The target was the osmotically inducible protein OsmC from Archaea. Its binding site consisted of a short, charged loop and neighbouring helical surfaces, where hydrophobic side chains lay alongside several basic ones.

Target sequence: MTQIVEWLHGSKAVTRNRKSQELHIDWDDGPSPVEMLIQSAGACSLADVVIGLKDRVFSKAWVEIEAERHDGTPRYVTSLHFHFYVRGEVPIKLLERLVEKAFEKYCSVTHSLRKDMHLTWESSVIN

Starting design, a helical minibinder of 83 residues: NSLRDFLDQLIRLLDAVSPEGRDLLEHMILAIRRIIDSREAGDHANTRENTMQVQYLYDVFKEENPDAEEIQRIFDEIFRQLQ

In silico complex, binder last:
Amino acid sequence: MTQIVEWLHGSKAVTRNRKSQELHIDWDDGPSPVEMLIQSAGACSLADVVIGLKDRVFSKAWVEIEAERHDGTPRYVTSLHFHFYVRGEVPIKLLERLVEKAFEKYCSVTHSLRKDMHLTWESSVIN
Amino acid sequence: NSLRDFLDQLIRLLDAVSPEGRDLLEHMILAIRRIIDSREAGDHANTRENTMQVQYLYDVFKEENPDAEEIQRIFDEIFRQLQ
Repeated sequence: MTQIVEWLHGSKAVTRNRKSQELHIDWDDGPSPVEMLIQSAGACSLADVVIGLKDRVFSKAWVEIEAERHDGTPRYVTSLHFHFYVRGEVPIKLLERLVEKAFEKYCSVTHSLRKDMHLTWESSVIN
Repeated sequence: NSLRDFLDQLIRLLDAVSPEGRDLLEHMILAIRRIIDSREAGDHANTRENTMQVQYLYDVFKEENPDAEEIQRIFDEIFRQLQ
């Protein structure tokens, strides 16, 4: 499937998928491509968790991601630590199992990352 | 055997699992009911999403309830029909 990333001018670009849906990029005044990679890993894994929790009662779900990068060139991502949060009536054991399954099986983005990237995760339920 | 027949069988087996397994099984039953409704409506997007949820919860259920062989057999048939 073809994806398009088209430079417009300066630091600005636009993407298009096969349905002509767009993202607008400014690599000087917006998320960098490396940050977009990290955010994509968060979005994919969070979406899987939210699907697993579909029938539970919660008001908010988010993930905080800490990254480490190589000291040399290129400064590629060497590790990601994901901290999933859910505010609501969700058993912590269920959340932990869903997160584990997302990384083990369901998250396409994290499975597409370098095999040697170190991935860790943890979860919290907040009332 | 239809998906509705399998739901009836699963409902009858709710008391045969631990409280945590019962909780997961109840949510999988809800998702399968939604699959039946979305398939009848021709709603392919919701059918795929609800099928994904059932698969996801079942993977959790199966690892935590390895002794629930009758329930696992029923789910094998359900997933065969959902393919």

On the target, K54, D55 and R56 formed the loop. The helical residues D48, I51, G52 and L53 led into it, and L94, R97, L98, K101, K105 and Y106 made up the rest of the site. The binder faced this surface with its second and third helices. All structures and binding effects described here were predicted by computation, and none was measured in a laboratory. Each round tested a mutation on the working design, meaning the best design up to that point.

## Round 1: N50E

N50E, in the binder's third helix, left predicted affinity about the same. The asparagine's hydrogen bond to target K54 became a salt bridge, but binder E49 lost its own salt bridge to that lysine. One glutamate seemed simply to take over from the other, and the mutation was not kept.

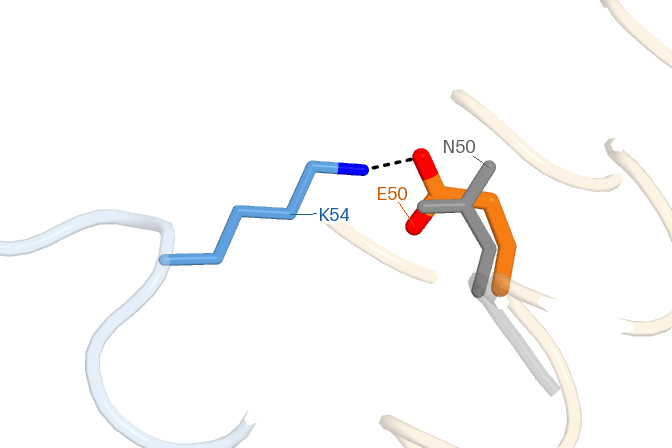
N50E beside target K54, with the old side chain in gray, the new one in orange and the target in blue. These views use one predicted model apiece and draw its polar contacts as dashes; the text follows the consensus of the predictions, so the two can differ.

## Round 2: D59Y

With D59Y in the third helix, predicted affinity was lower. The aspartate had rested against target K101, formed a salt bridge with K105 and hydrogen-bonded to Y106. The variant could not be placed reliably, so its contacts were uncertain, but losing a negative charge beside two lysines was a plausible cost. Aspartate stayed.

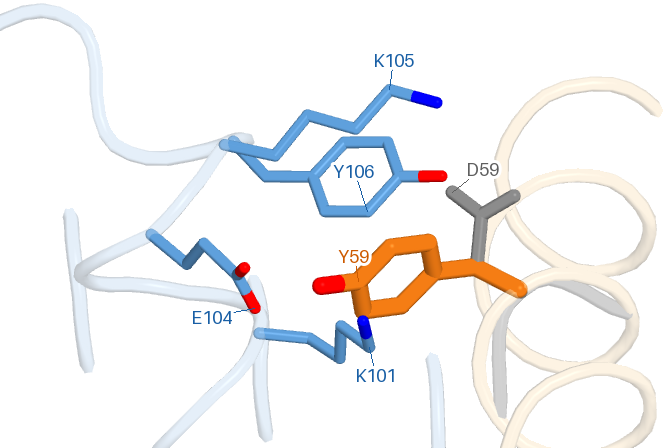
D59Y, overlaid on the earlier design's pose, with target K101, E104, K105 and Y106.

## Round 3: L24E

L24E, in the second helix, made no appreciable difference to predicted affinity and was set aside. The leucine had only grazed target L94, and the glutamate found no lasting partner, so there was apparently little to lose.

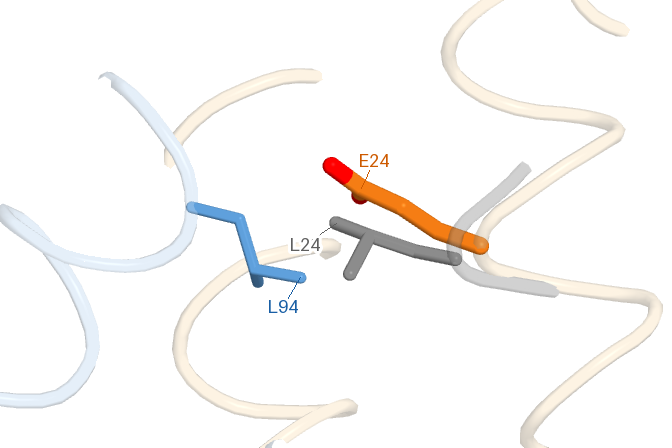
L24E shown with target L94.

## Round 4: A16T

A16T, in the first helix, gave higher predicted affinity and entered the working design. Neither residue had a stable contact with the target. Elsewhere, binder Y56 left target G52 and L98, hydrogen-bonded to D48 and settled against I51, which binder E49 now touched too. The effect may have been indirect, but the contacts did not reveal how threonine produced it.

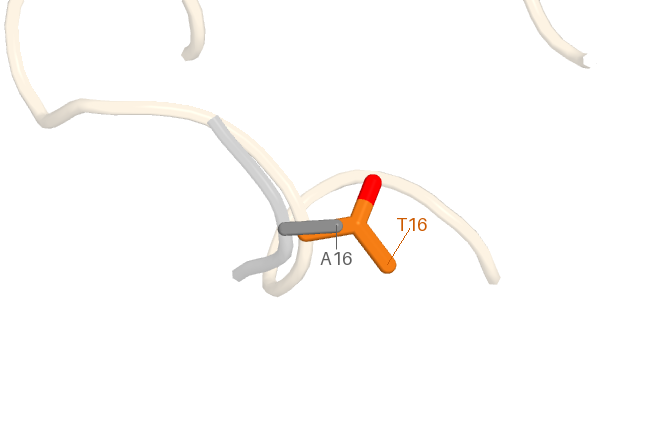
A16T, with no target residue near enough to be drawn.

## Round 5: Y56F

Y56F, in the third helix, lowered predicted affinity and was dropped. The tyrosine had hydrogen-bonded to target D48 while lying against D48, I51 and Y106. Phenylalanine, which lacks the hydroxyl, lost that bond and traded I51 for target L98, K101 and A102. The hydroxyl probably held the ring in a position that the new packing could not make up for.

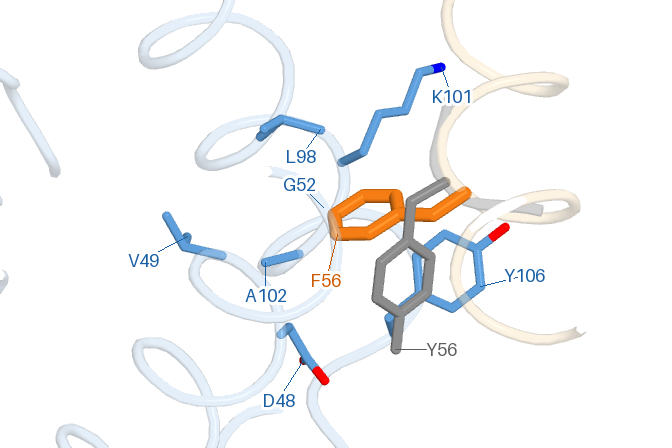
Y56F among target D48, L98, K101, A102 and Y106.

## Round 6: V60I

After V60I in the third helix, predicted affinity was higher, and the mutation was carried forward. Valine had touched target R97, whereas isoleucine reached L98 as well. The extra carbon likely filled space beside that hydrophobic side chain while preserving valine's branched shape.

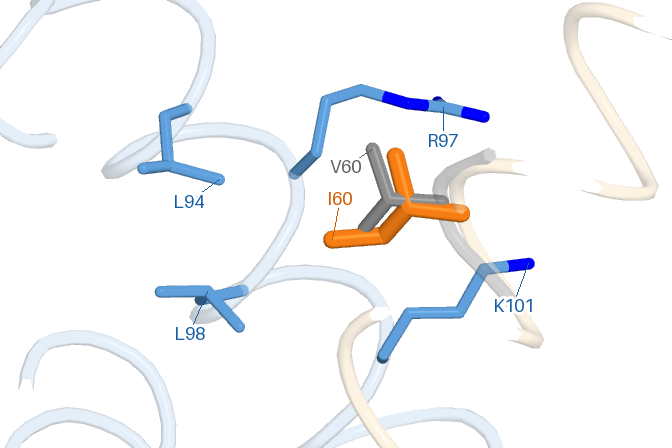
V60I facing target L94, R97, L98 and K101.

## Round 7: L57Y

L57Y, also in the third helix, made predicted affinity much lower. Leucine had sat just within reach of target G52, L94 and L98. Tyrosine pressed against G52 and hydrogen-bonded to its backbone, but binder R34 lost its packing against target K54, and binder N50 its hydrogen bond to the same lysine. The larger ring may have disturbed the fit along the loop, and leucine was retained.

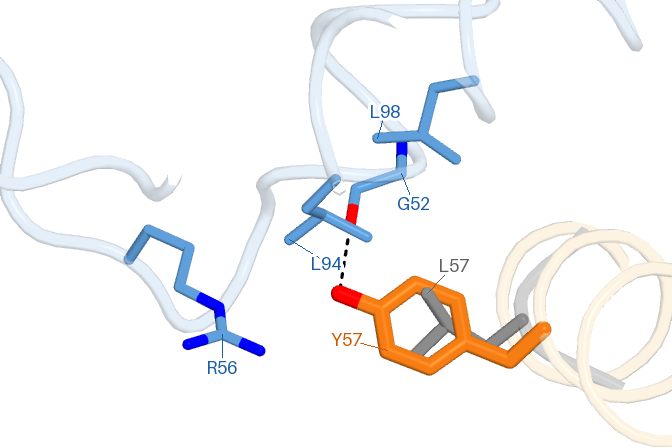
L57Y with target G52, R56, L94 and L98.

## Round 8: E64A

With E64A in the third helix, predicted affinity was essentially unchanged, and the working design kept its glutamate. Alanine gave up a salt bridge to target R97 and put nothing in its place. That ion pair evidently contributed little, as is common when water competes for the charges.

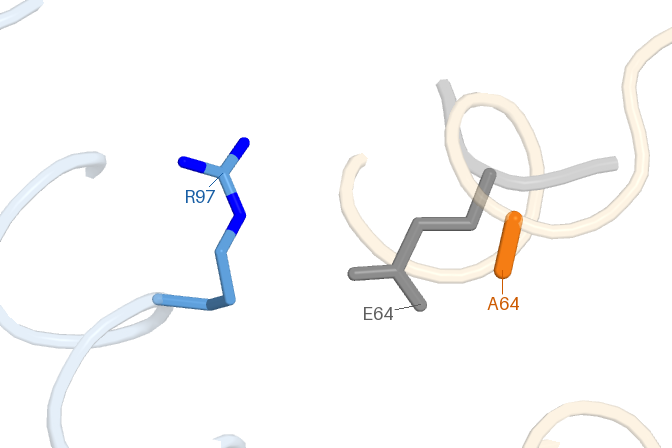
E64A next to target R97.

## Round 9: N50W

N50W led to lower predicted affinity and was discarded. Tryptophan lay across target K54 and D55, replacing the asparagine's hydrogen bond to K54. Other binder residues made new hydrogen bonds to the loop, but binder R34 lost its salt bridge to target D55. A bulky aromatic group seemed a poor substitute for a small polar one on this charged surface.

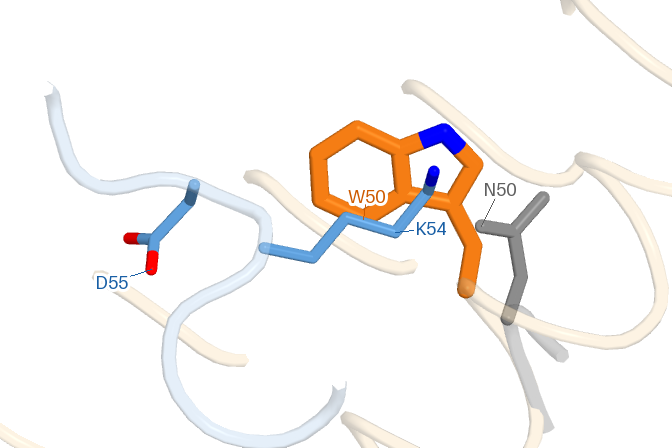
N50W alongside target K54 and D55.

## Round 10: E63I

For E63I, in the third helix, predicted affinity came out lower, so glutamate remained. Its salt bridge to target K101 had given way to a marginal contact from isoleucine. Set against round 8, this suggested that pairing with target K101 mattered more than pairing with R97.

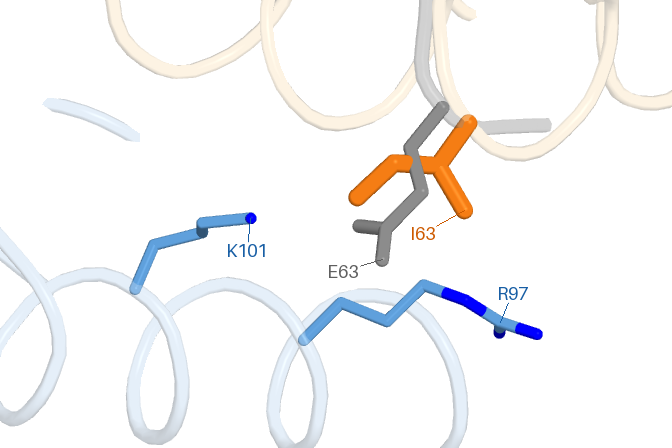
E63I with target R97 and K101.

## Round 11: R34H

R34H, in the second helix, raised predicted affinity and joined A16T and V60I in the working design. Arginine had formed a salt bridge with target D55, but had also put its positive charge close to K54. Histidine, smaller and mostly neutral, held D55 through a hydrogen bond. Binder H27 and Q53 also gained hydrogen bonds to the target backbone, at K54 and G52 respectively. Relieving the repulsion probably let the loop sit more snugly.

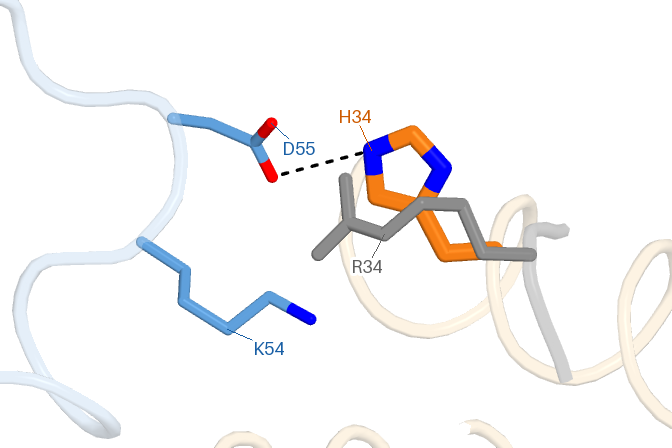
R34H beside target K54 and D55.

## Round 12: H27S

H27S, in the second helix, resulted in lower predicted affinity and was not adopted. Histidine had leaned on target L53 and R56 and hydrogen-bonded to R56 and the K54 backbone. Serine bonded to target D55 and R56 but supplied none of that packing, and binder H34 and N50 lost their hydrogen bonds to the loop. The ring's bulk appeared to matter along with its polarity.

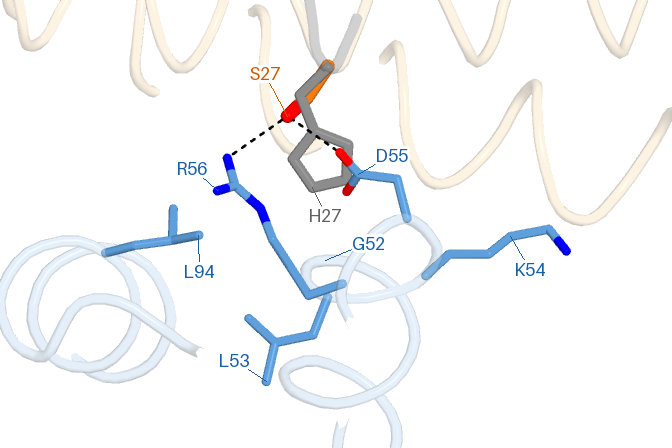
H27S with target L53, K54, D55 and R56.

## Round 13: E49V

E49V, in the third helix, left predicted affinity roughly level and was not carried forward. Glutamate had touched target I51 and K54 and formed a salt bridge with the lysine, while valine kept just the I51 contact. The charge therefore seemed dispensable as long as the side chain still covered I51.

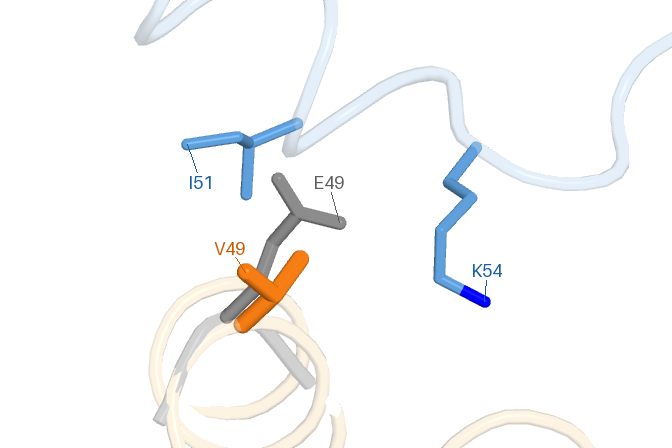
E49V near target I51 and K54.

## Round 14: E49D

At the same position, E49D gave far lower predicted affinity and was rejected. Aspartate kept the charge but, being a carbon shorter, scarcely reached target I51 or K54. Binder H27 and Q53 also lost their hydrogen bonds to the target backbone. Together with the valine result, this pointed to nonpolar contact with I51 as the position's main job.

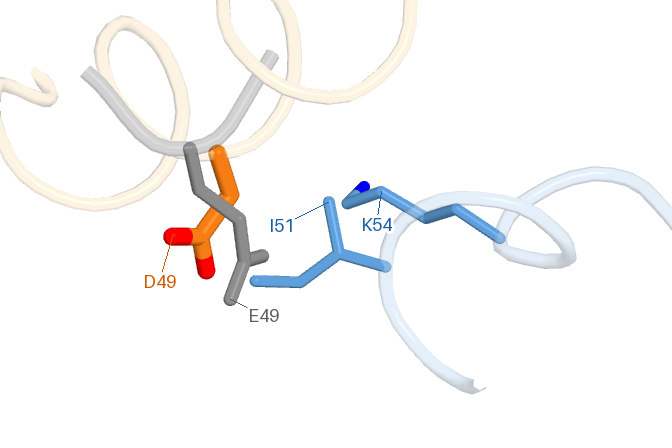
E49D near target I51 and K54.

## Round 15: H34K

With H34K, predicted affinity was lower, and histidine stayed. Lysine turned the hydrogen bond with target D55 into a salt bridge, but the bonds from binder H27 and Q53 to the target backbone disappeared. Both arginine and lysine had now trailed histidine, suggesting that a long cationic side chain fitted this loop poorly even when it paired with D55.

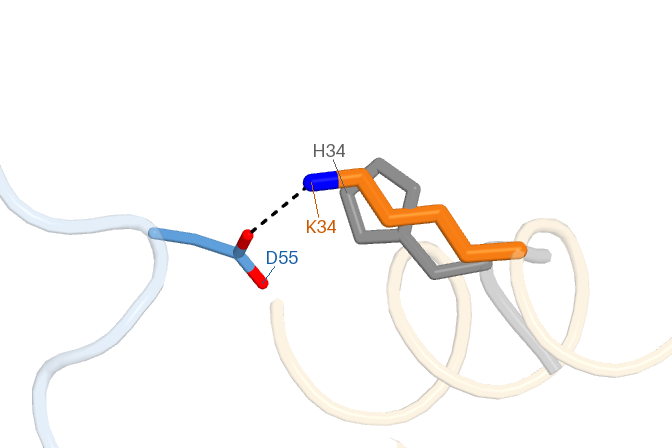
H34K shown with target D55.

## Round 16: N50D

N50D lowered predicted affinity sharply and was dropped. Aspartate lost the asparagine's hydrogen bond and hardly touched target K54, while binder H27 and H34 lost hydrogen bonds to the loop. Charge alone was an unlikely explanation, since glutamate had been tolerated on the starting design. What asparagine and glutamate shared, and aspartate and tryptophan lacked, was a direct polar bond to K54, which may have been the deciding feature.

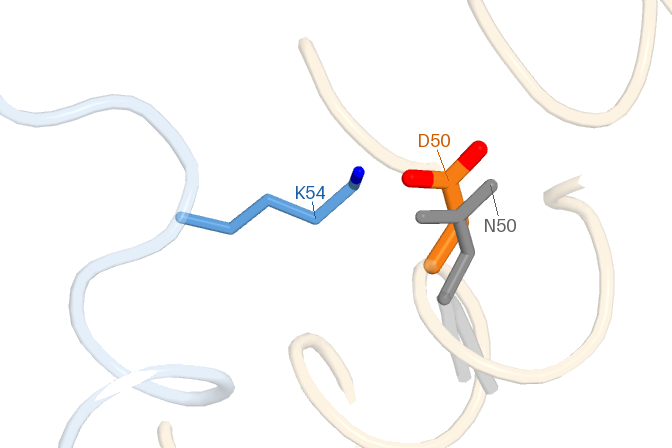
N50D next to target K54.

## Round 17: M52V

After M52V in the third helix, predicted affinity was lower, so methionine was retained. It had lain against target I51, which the shorter valine only brushed. Binder E49 and Y56 lost contact with I51 too, and the tyrosine gave up its hydrogen bond to target D48 and returned to G52 and L98. Methionine's length probably supported the whole cluster around I51.

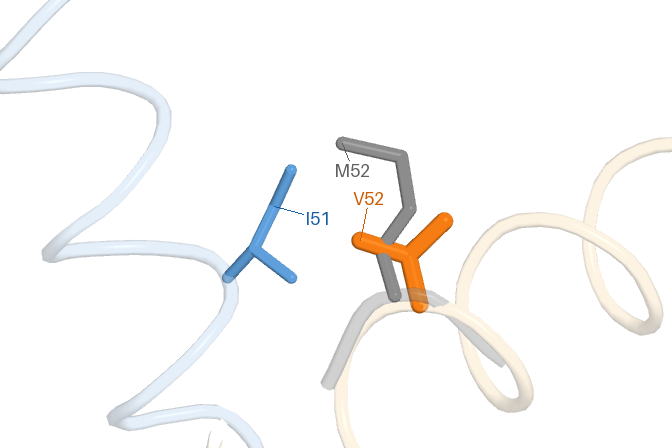
M52V facing target I51.

## Round 18: Q53F

Q53F, in the third helix, produced much lower predicted affinity and was not kept. Glutamine had fitted against target I51, G52 and K54 and hydrogen-bonded to the backbone of the latter two. Phenylalanine touched the same residues plus D55 but could not make those bonds. Binder H27 also lost its bond to the target backbone, and binder H34 its bond to D55. Broader packing apparently could not replace the amide.

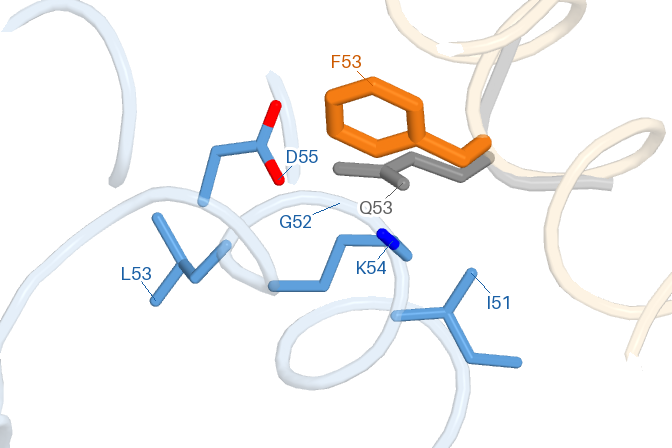
Q53F with target I51, G52, L53, K54 and D55.

## The final design

The best design was A16T+R34H+V60I. Its predicted affinity was much higher than that of the starting design, and its interface was modelled with confidence.

Final sequence: NSLRDFLDQLIRLLDTVSPEGRDLLEHMILAIRHIIDSREAGDHANTRENTMQVQYLYDIFKEENPDAEEIQRIFDEIFRQLQ

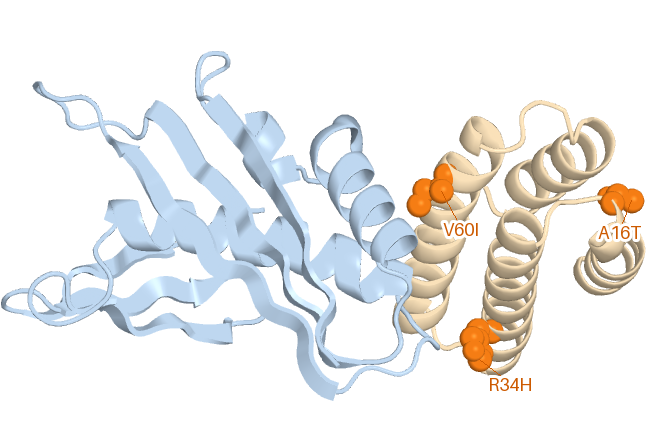
The final complex, with the target in pale blue, the binder in pale orange and the side chains of A16T+R34H+V60I as orange spheres.

## What the predictions favored

At the target's K54–R56 loop, the predictions favored neutral, polar binder side chains: H27 and Q53 to hydrogen-bond to the backbone, H34 for target D55 and N50 for target K54. Around target I51, they favored nonpolar contact from binder M52 and from glutamate or valine at position 49, with binder Y56 adding a hydroxyl for target D48.

Across the rest of the site, binder I60 suited target L98, and the acidic D59 and E63 suited target K105 and K101. Binder D23 paired with target R56 but was never varied. Binder positions 24 and 64 tolerated the substitutions tried, and threonine was preferred at 16 for no clear reason.

The changes to avoid in the binder, as predicted, were large aromatics at 50, 53 and 57, long cationic side chains at 34, aspartate at 49 or 50, smaller residues at 27 and 52, and loss of the hydroxyl at 56 or the acids at 59 and 63. A new salt bridge or extra packing tended not to pay when it cost the hydrogen bonds along the target's loop.